The surface this nanobody covers is mostly helical, with a few loop residues around its edge. Leucine, isoleucine, valine and aromatic side chains form a hydrophobic patch, bordered by acidic residues. It belongs to a bacterial carrier domain-containing protein.

Target sequence: MKEKIVAIIREMAAEYGWSVVSDFSDDTVLLESGLDSLGFAILVARLEEELQYDPFSMMDEPVYPRTLGEFVAVYERYAS

Starting nanobody: QVQLVESGGGLVQAGDSLRLSCAASGRTRSYIGDGWFRQALGKEREFVAVILAIFGPPYYTDSVKGRFTISRDNAKNTVYLQMNSLKPEDTAVYYCARYDARNKSYGFDEESFDYWGQGTQVTVSS

Computed backbone of the complex, before any changes:
């Protein structure tokens, strides 16, 4: 899961000409890594296309992950 | 395929308020957000506001900050633009647009929005 998410982030960075951190860890704060709110929205949309589910639409109570580790955990929680 | 239908336009006086609605039918897999553009006579279509599908503040063009509020009702698949303290320079055709993941550029340029409504006229008299 993490490797897939990071691969998509790097693909987006190359596509849009972003500077992103060279290494991603579970402690990486996503909004300090080169992503902004629009980048987050695009990432979630591309992951839905790839994975065929959107965990944020499946939540009873929205969770807004801060770090890469938290973001990965959201996707792993709703994986079938 | 998604269809967007605007409503709520009309003729009002300066200082009045007006609420635009954008009803979406159908779905896209790559939904990112919904926004509003406007086009005054003889001008290019300009960005007004956008609300994203995930958490984050709405974005507004500077000339409408503090006067316009974009909001979303997910149960009705509808986006609203509350326009307060209207000015004659707000006179335009207002278009609803959907930001989809297959856009060609990053940001809120016209090219980033794949689906468009037909527009609703807002006229603000002095």

All structures and outcomes here are computed, with binding judged from a predicted interface and never measured. Residues are numbered sequentially along each chain, without an antibody numbering scheme. Each round makes one or two replacements in the best design so far, called the reference, and is compared with it.

What happens with Y to L at position 99? This CDR3 tyrosine rests against the target's L38. Predicted binding is unchanged, and the starting design remains the reference. The leucine only grazes L38, while the binder's F55 picks up target L31. A full aromatic contact at position 99 appears dispensable.

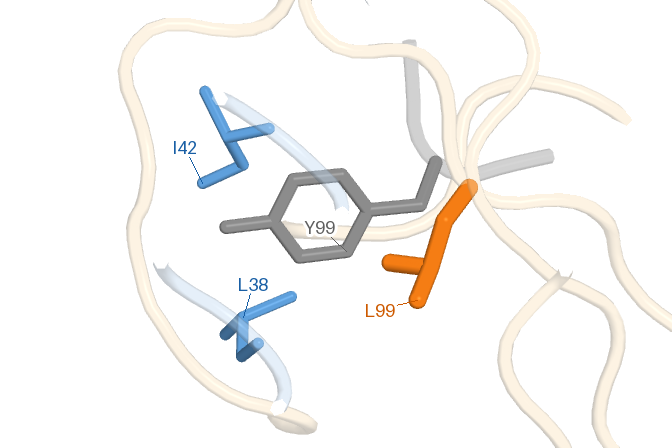
Y to L at position 99 near target L38 and I42, with the old side chain gray, the new one orange and target residues blue. The close-ups each come from a single predicted structure, whose polar contacts are dashed; the text goes by what most predictions agree on, which may be fewer bonds.

How about Y to W at position 99, putting a larger ring where the tyrosine meets target L38? The modelled interaction is about as strong as before, so the reference stays. Tryptophan keeps the L38 contact, and the binder's Y59 reaches target S37. The position seems to tolerate different hydrophobic sizes without rewarding extra bulk.

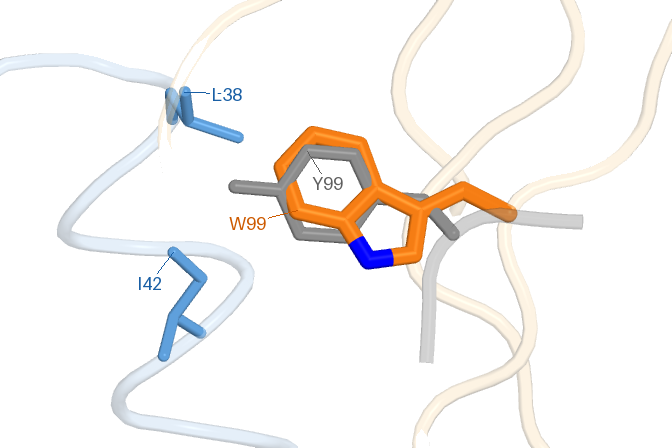
Y to W at position 99, beside target L38 and I42.

What comes of A to R at position 53 with I to P at position 54? In CDR2, A53 has no consistent partner, while I54 lies against target F40, A41 and V44. Predicted binding is improved, and this becomes the reference. R53 forms a salt bridge with target D54. The proline keeps F40 and V44 and trades A41 for F56, which the binder's F55 now also touches, and binder Y59 meets target S37. Charge pairing and a stiffer loop could both help, but this round cannot separate them.

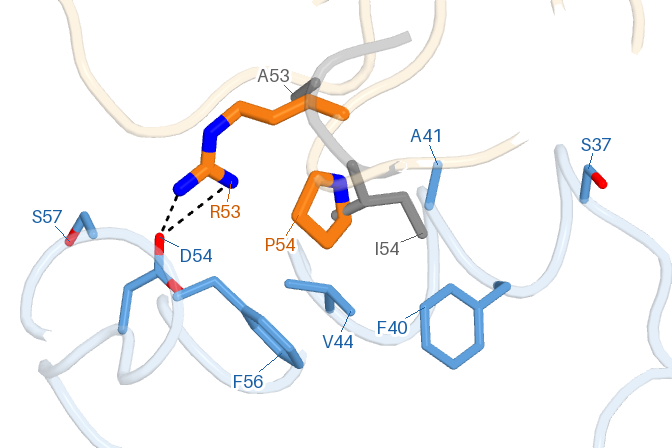
A to R at position 53 and I to P at position 54, with target residues including F40, V44, D54 and F56.

How does the design take L to W at position 52 and Y to F at position 106? L52 contacts target S37 and L38. Y106, in CDR3, nestles among target Y16, W18, L38 and I42, and hydrogen bonds to D36 and the G39 backbone. The modelled interaction gets much weaker, and the pair is dropped. The complex is too uncertain to read contacts from. Tryptophan may crowd the interface, and phenylalanine lacks the hydroxyl for hydrogen bonding, but either could be responsible.

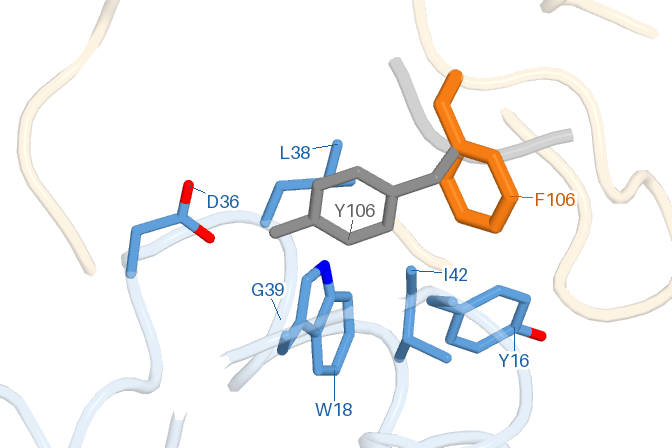
Y to F at position 106, with target Y16, W18, D36, L38, G39 and I42.

What about L to R at position 52 with Y to F at position 99? Both original residues touch target L38, and L52 also meets S37. This pair is expected to reduce affinity and is not kept. R52 hydrogen bonds to S37 and lies along L38 and A41, but F99 has no lasting contact. Binder F55, Y59 and Y106 lose target F40, S37 and W18 respectively. Since position 99 tolerates other hydrophobic residues, a charge beside the hydrophobic patch is the likelier culprit.

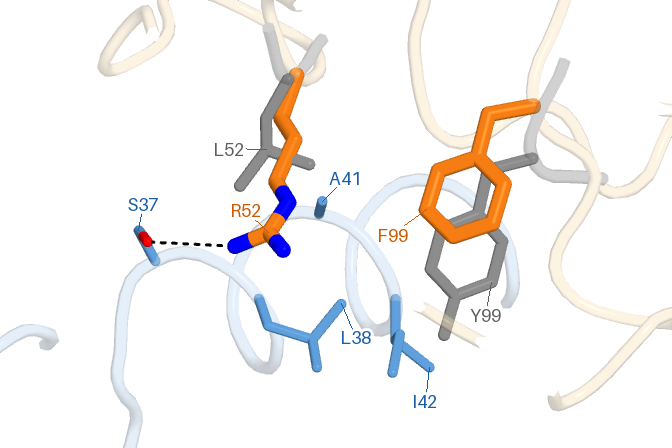
L to R at position 52 and Y to F at position 99, near target S37, L38, A41 and I42.

Where do Y to Q at position 59 and Y to R at position 106 lead? Y59 leans on target S37, while Y106 combines hydrophobic contacts with its bonds to target D36 and G39. Predicted binding is reduced, so the reference holds. Q59 hydrogen bonds to S37, but R106 retains only W18, and the binder's F108 leaves target L38. New contacts elsewhere, including a bond from the binder's A101 backbone to target Y16, do not compensate. Arginine probably cannot fill the site as a flat ring does.

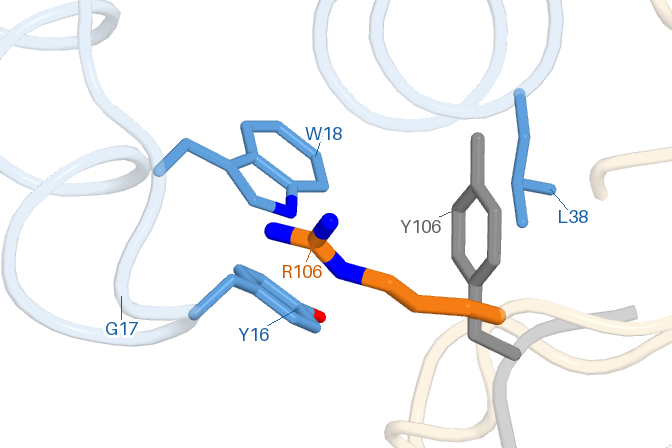
Y to R at position 106 near target Y16, W18 and L38, with the old binder laid onto the new pose.

What follows from S to G at position 30 and L to Q at position 52? S30, in CDR1, touches and hydrogen bonds to target E48, and L52 sits against target S37 and L38. The modelled interaction gets weaker, and neither replacement is retained. G30 still bonds to E48 through its backbone. Q52 bonds to S37 but gives up L38, while binder Y59 and Y99 lose S37 and L38 respectively. Exchanging hydrophobic contact for a polar one may be the cost, though the glycine could contribute.

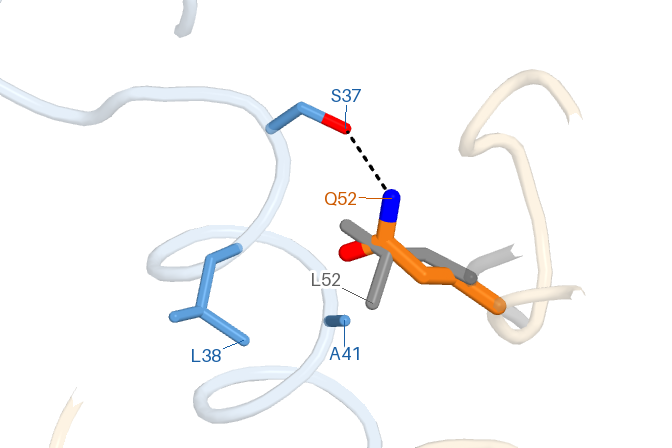
L to Q at position 52, beside target S37, L38 and A41.

Does R to A at position 29 make a difference? This CDR1 arginine has no regular contact with the target. Predicted binding is unchanged, and R29 stays. The alanine touches target E48, the binder's R27 forms salt bridges with target E48 and D54, and binder P57 meets target S37. Additional modelled contacts evidently need not add up to a better interface.

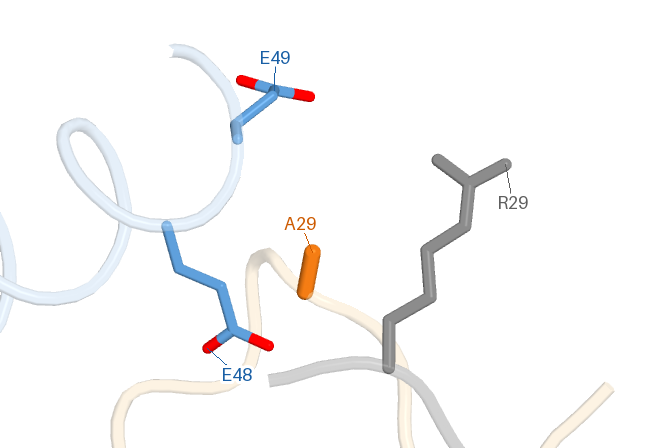
R to A at position 29, near target E48 and E49.

What is the effect of P to E at position 54 with Y to F at position 99? The proline fits against target F40, V44 and F56, and the tyrosine against L38. The combination is expected to reduce affinity and is set aside. F99 keeps L38, but E54 abandons the proline's partners for target Y64, touching it and making a backbone hydrogen bond. Binder F55 shifts from target P65 toward A41 and V44. A carboxylate plausibly suits this hydrophobic spot poorly.

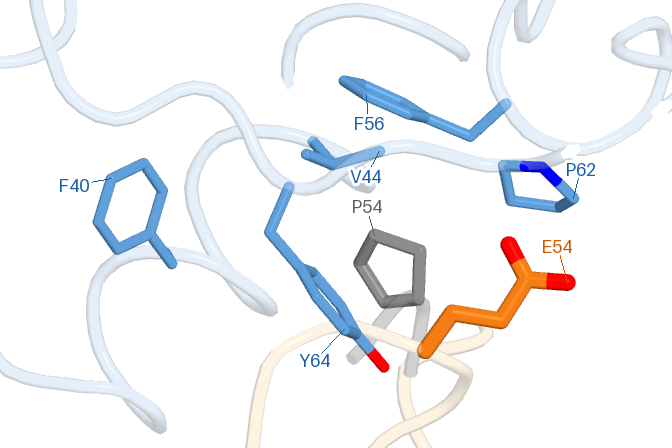
P to E at position 54, with target F40, V44, F56 and Y64.

How do I to R at position 32 and F to L at position 55 fare? I32 covers target A41 and I42, while F55 spans target F40, F56, Y64 and P65. Predicted binding is reduced, leaving the reference in place. R32 only brushes A41 and A45, and L55 holds just Y64. Binder Y59 gains a hydrogen bond to target S37, but Y106 loses its bond to the G39 backbone. Both replacements thin the hydrophobic contact, so both may contribute.

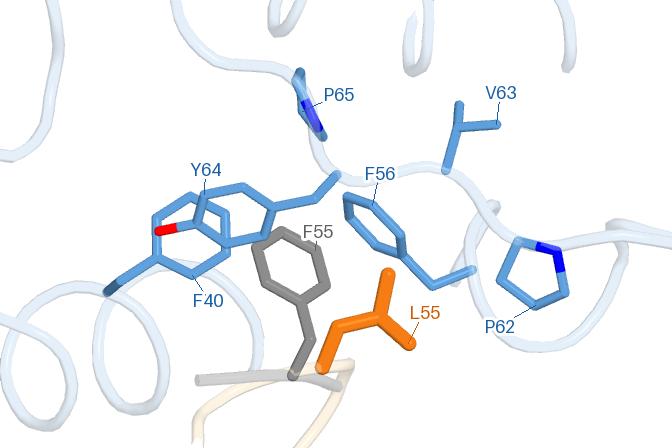
F to L at position 55, with target F40, F56, Y64 and P65.

And Y to M at position 59 with Y to T at position 106? The first tyrosine touches target S37, and the second occupies the site lined by Y16, W18, L38 and I42. The modelled interaction gets weaker, so both tyrosines stay. M59 finds no stable partner, T106 hardly reaches L38, and binder F108 loses L38, although binder R27 pairs with target E48 and D54. Threonine has a hydroxyl, but is probably too short to deliver it to D36 and G39.

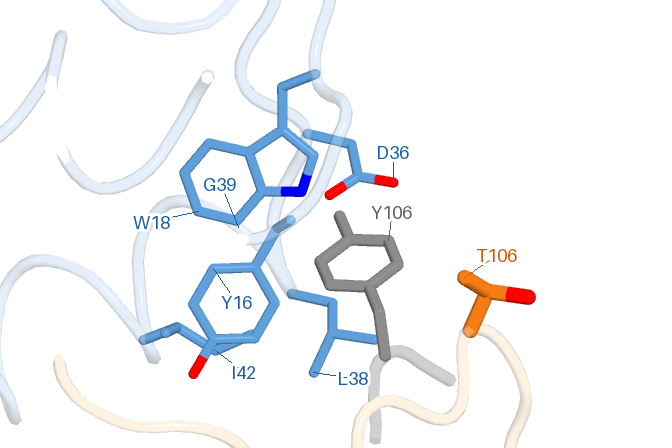
Y to T at position 106, with target Y16, W18, D36, L38, G39 and I42.

What do S to K at position 30 and F to M at position 55 do? S30 hydrogen bonds to target E48, and F55 lies among target F40, F56, Y64 and P65. Predicted binding is reduced, and the pair is discarded. Despite its complementary charge, K30 makes only glancing contact with E48. M55 keeps F40 and Y64 but misses F56 and P65. The lost hydrogen bond and the lost ring are both reasonable explanations.

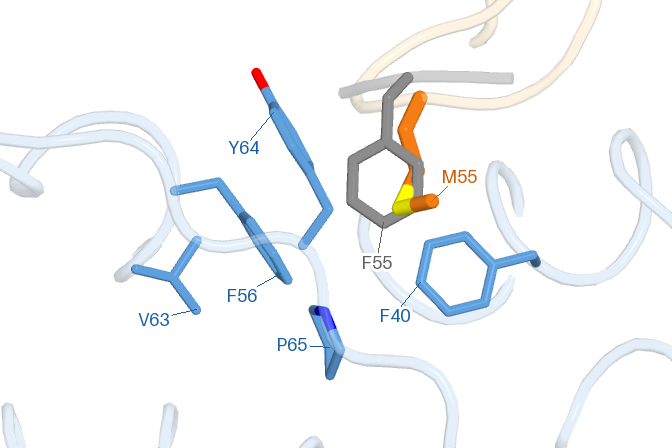
F to M at position 55, with target F40, F56, Y64 and P65.

What results from P to I at position 54 with F to Y at position 55? Together, the original residues cover target F40, V44, F56, Y64 and P65. These replacements are expected to reduce affinity and are not adopted. I54 touches target A41, V44, F56 and Y64, but not F40. Y55 loses F56, adds target L30 and S37, and hydrogen bonds to the P65 backbone. Such plentiful contacts do not explain the decline, though proline may hold the loop in a more favorable shape.

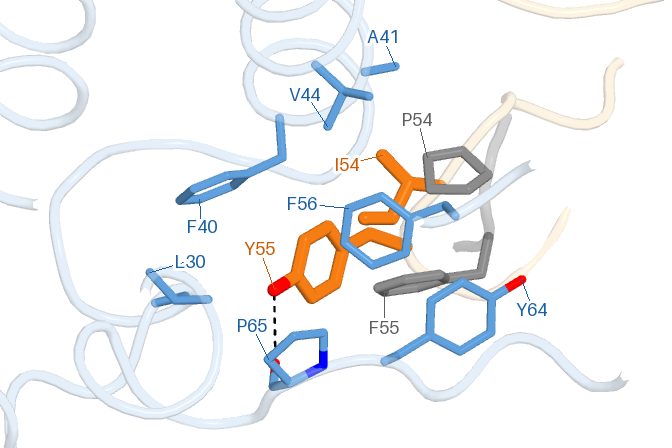
P to I at position 54 and F to Y at position 55, with target residues including F40, V44, F56, Y64 and P65.

What happens with R to S at position 53 alone? The arginine makes the salt bridge to target D54. The modelled interaction gets weaker, so R53 is retained. Serine makes no persistent contact, and the binder's P54 and F55 lose target F40 and F56 respectively. This isolates a contribution from the arginine, whose salt bridge may also help seat its neighbors.

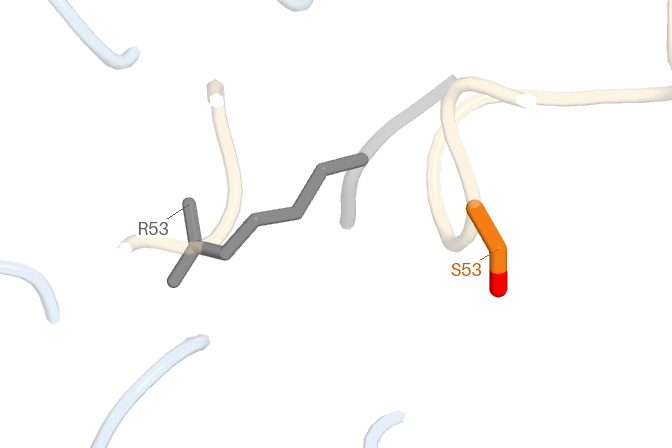
R to S at position 53, with the old binder laid onto the new pose and no target residue close enough to draw.

What about I to V at position 32, shortening the side chain that meets target A41 and I42? Predicted binding is improved, making this the new reference. Valine keeps both contacts. Elsewhere, binder P57 meets target S37, Y106 settles against G39, and R102 forms a salt bridge with target E49. Removing one carbon may let the surrounding loops sit closer while preserving the hydrophobic fit.

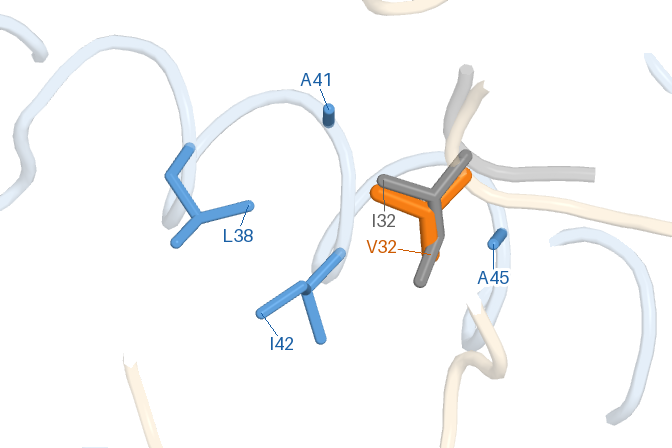
I to V at position 32, with target L38, A41, I42 and A45.

How does this reference respond to S to G at position 30 and Y to T at position 31? S30 now only skims target A45, E48 and E49, and Y31 lightly touches A45. The pair is expected to enhance affinity and is carried forward. G30 hydrogen bonds to E48 through its backbone, while T31 stays peripheral. Binder R27 replaces R102 as the salt bridge partner of target E49, binder R29 also reaches E49, and binder A101 meets target R46. Smaller residues may let CDR1 approach the acidic edge. The glycine also appeared in a weaker design with Q52, so it cannot be credited alone.

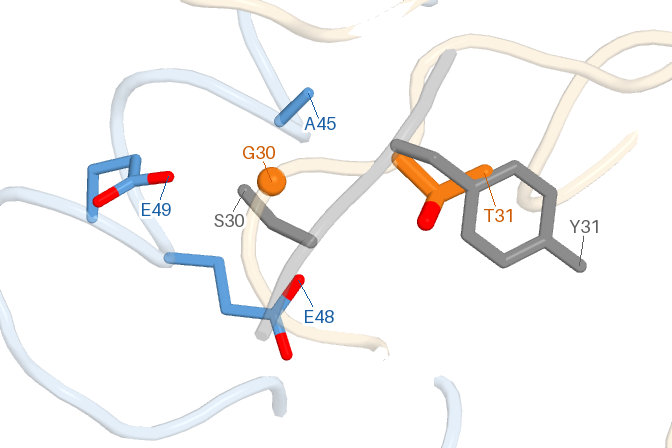
S to G at position 30 and Y to T at position 31, near target A45, E48 and E49.

What comes of R to I at position 29 with P to V at position 54? R29 now lies along target E48, E49 and Q52, and P54 against target F40, V44 and F56. Predicted binding is sharply reduced, and the reference stands. I29 keeps E48 and E49 but loses Q52. V54 touches A41 and V44, giving up F40 and F56, and binder F55 loses target P65, despite new CDR3 contacts. Disturbing CDR2 while removing a positive charge near the glutamates could account for the drop.

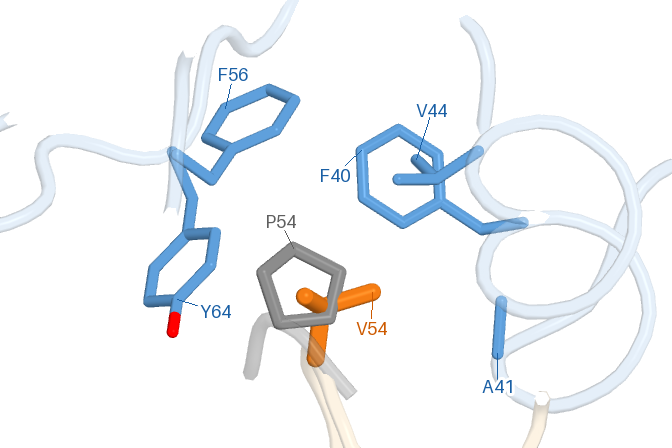
P to V at position 54, with target F40, A41, V44, F56 and Y64.

The best design overall carries G30, T31, V32, R53 and P54. Its modelled interaction is far stronger than that of the starting nanobody, and its interface is predicted with confidence.

Final sequence: QVQLVESGGGLVQAGDSLRLSCAASGRTRGTVGDGWFRQALGKEREFVAVILRPFGPPYYTDSVKGRFTISRDNAKNTVYLQMNSLKPEDTAVYYCARYDARNKSYGFDEESFDYWGQGTQVTVSS

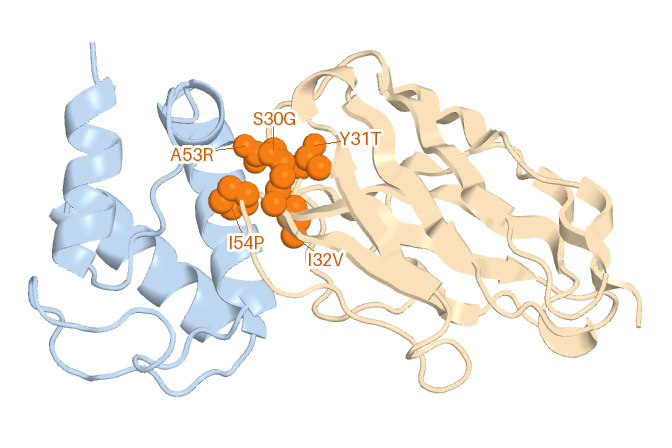
The whole final complex, with the target pale blue, the binder pale orange and side chains that differ from the start as orange spheres.

For this target, the predictions favor a well-fitted hydrophobic center. Binder Y106 supplies a ring for target Y16, W18, L38 and I42, along with hydrogen bonds to D36 and G39. Binder P54 and F55 cover the patch around target F40, V44, F56, Y64 and P65, while L52 and F108 meet target L38. The preferences at 52, 54, 55 and 106 rest on paired replacements, so they are less certain individually. Valine at position 32 suits target A41 and I42, and position 99 accepts leucine, tyrosine or tryptophan.

At the acidic edge, the predictions favor arginine at position 53 for target D54, and small residues at 30 and 31, with the binder's R27 and R29 near target E48 and E49. They argue against charged or polar side chains at 52, charge at 32 or 54, and giving up P54, F55 or Y106, even when the replacement offers a new hydrogen bond.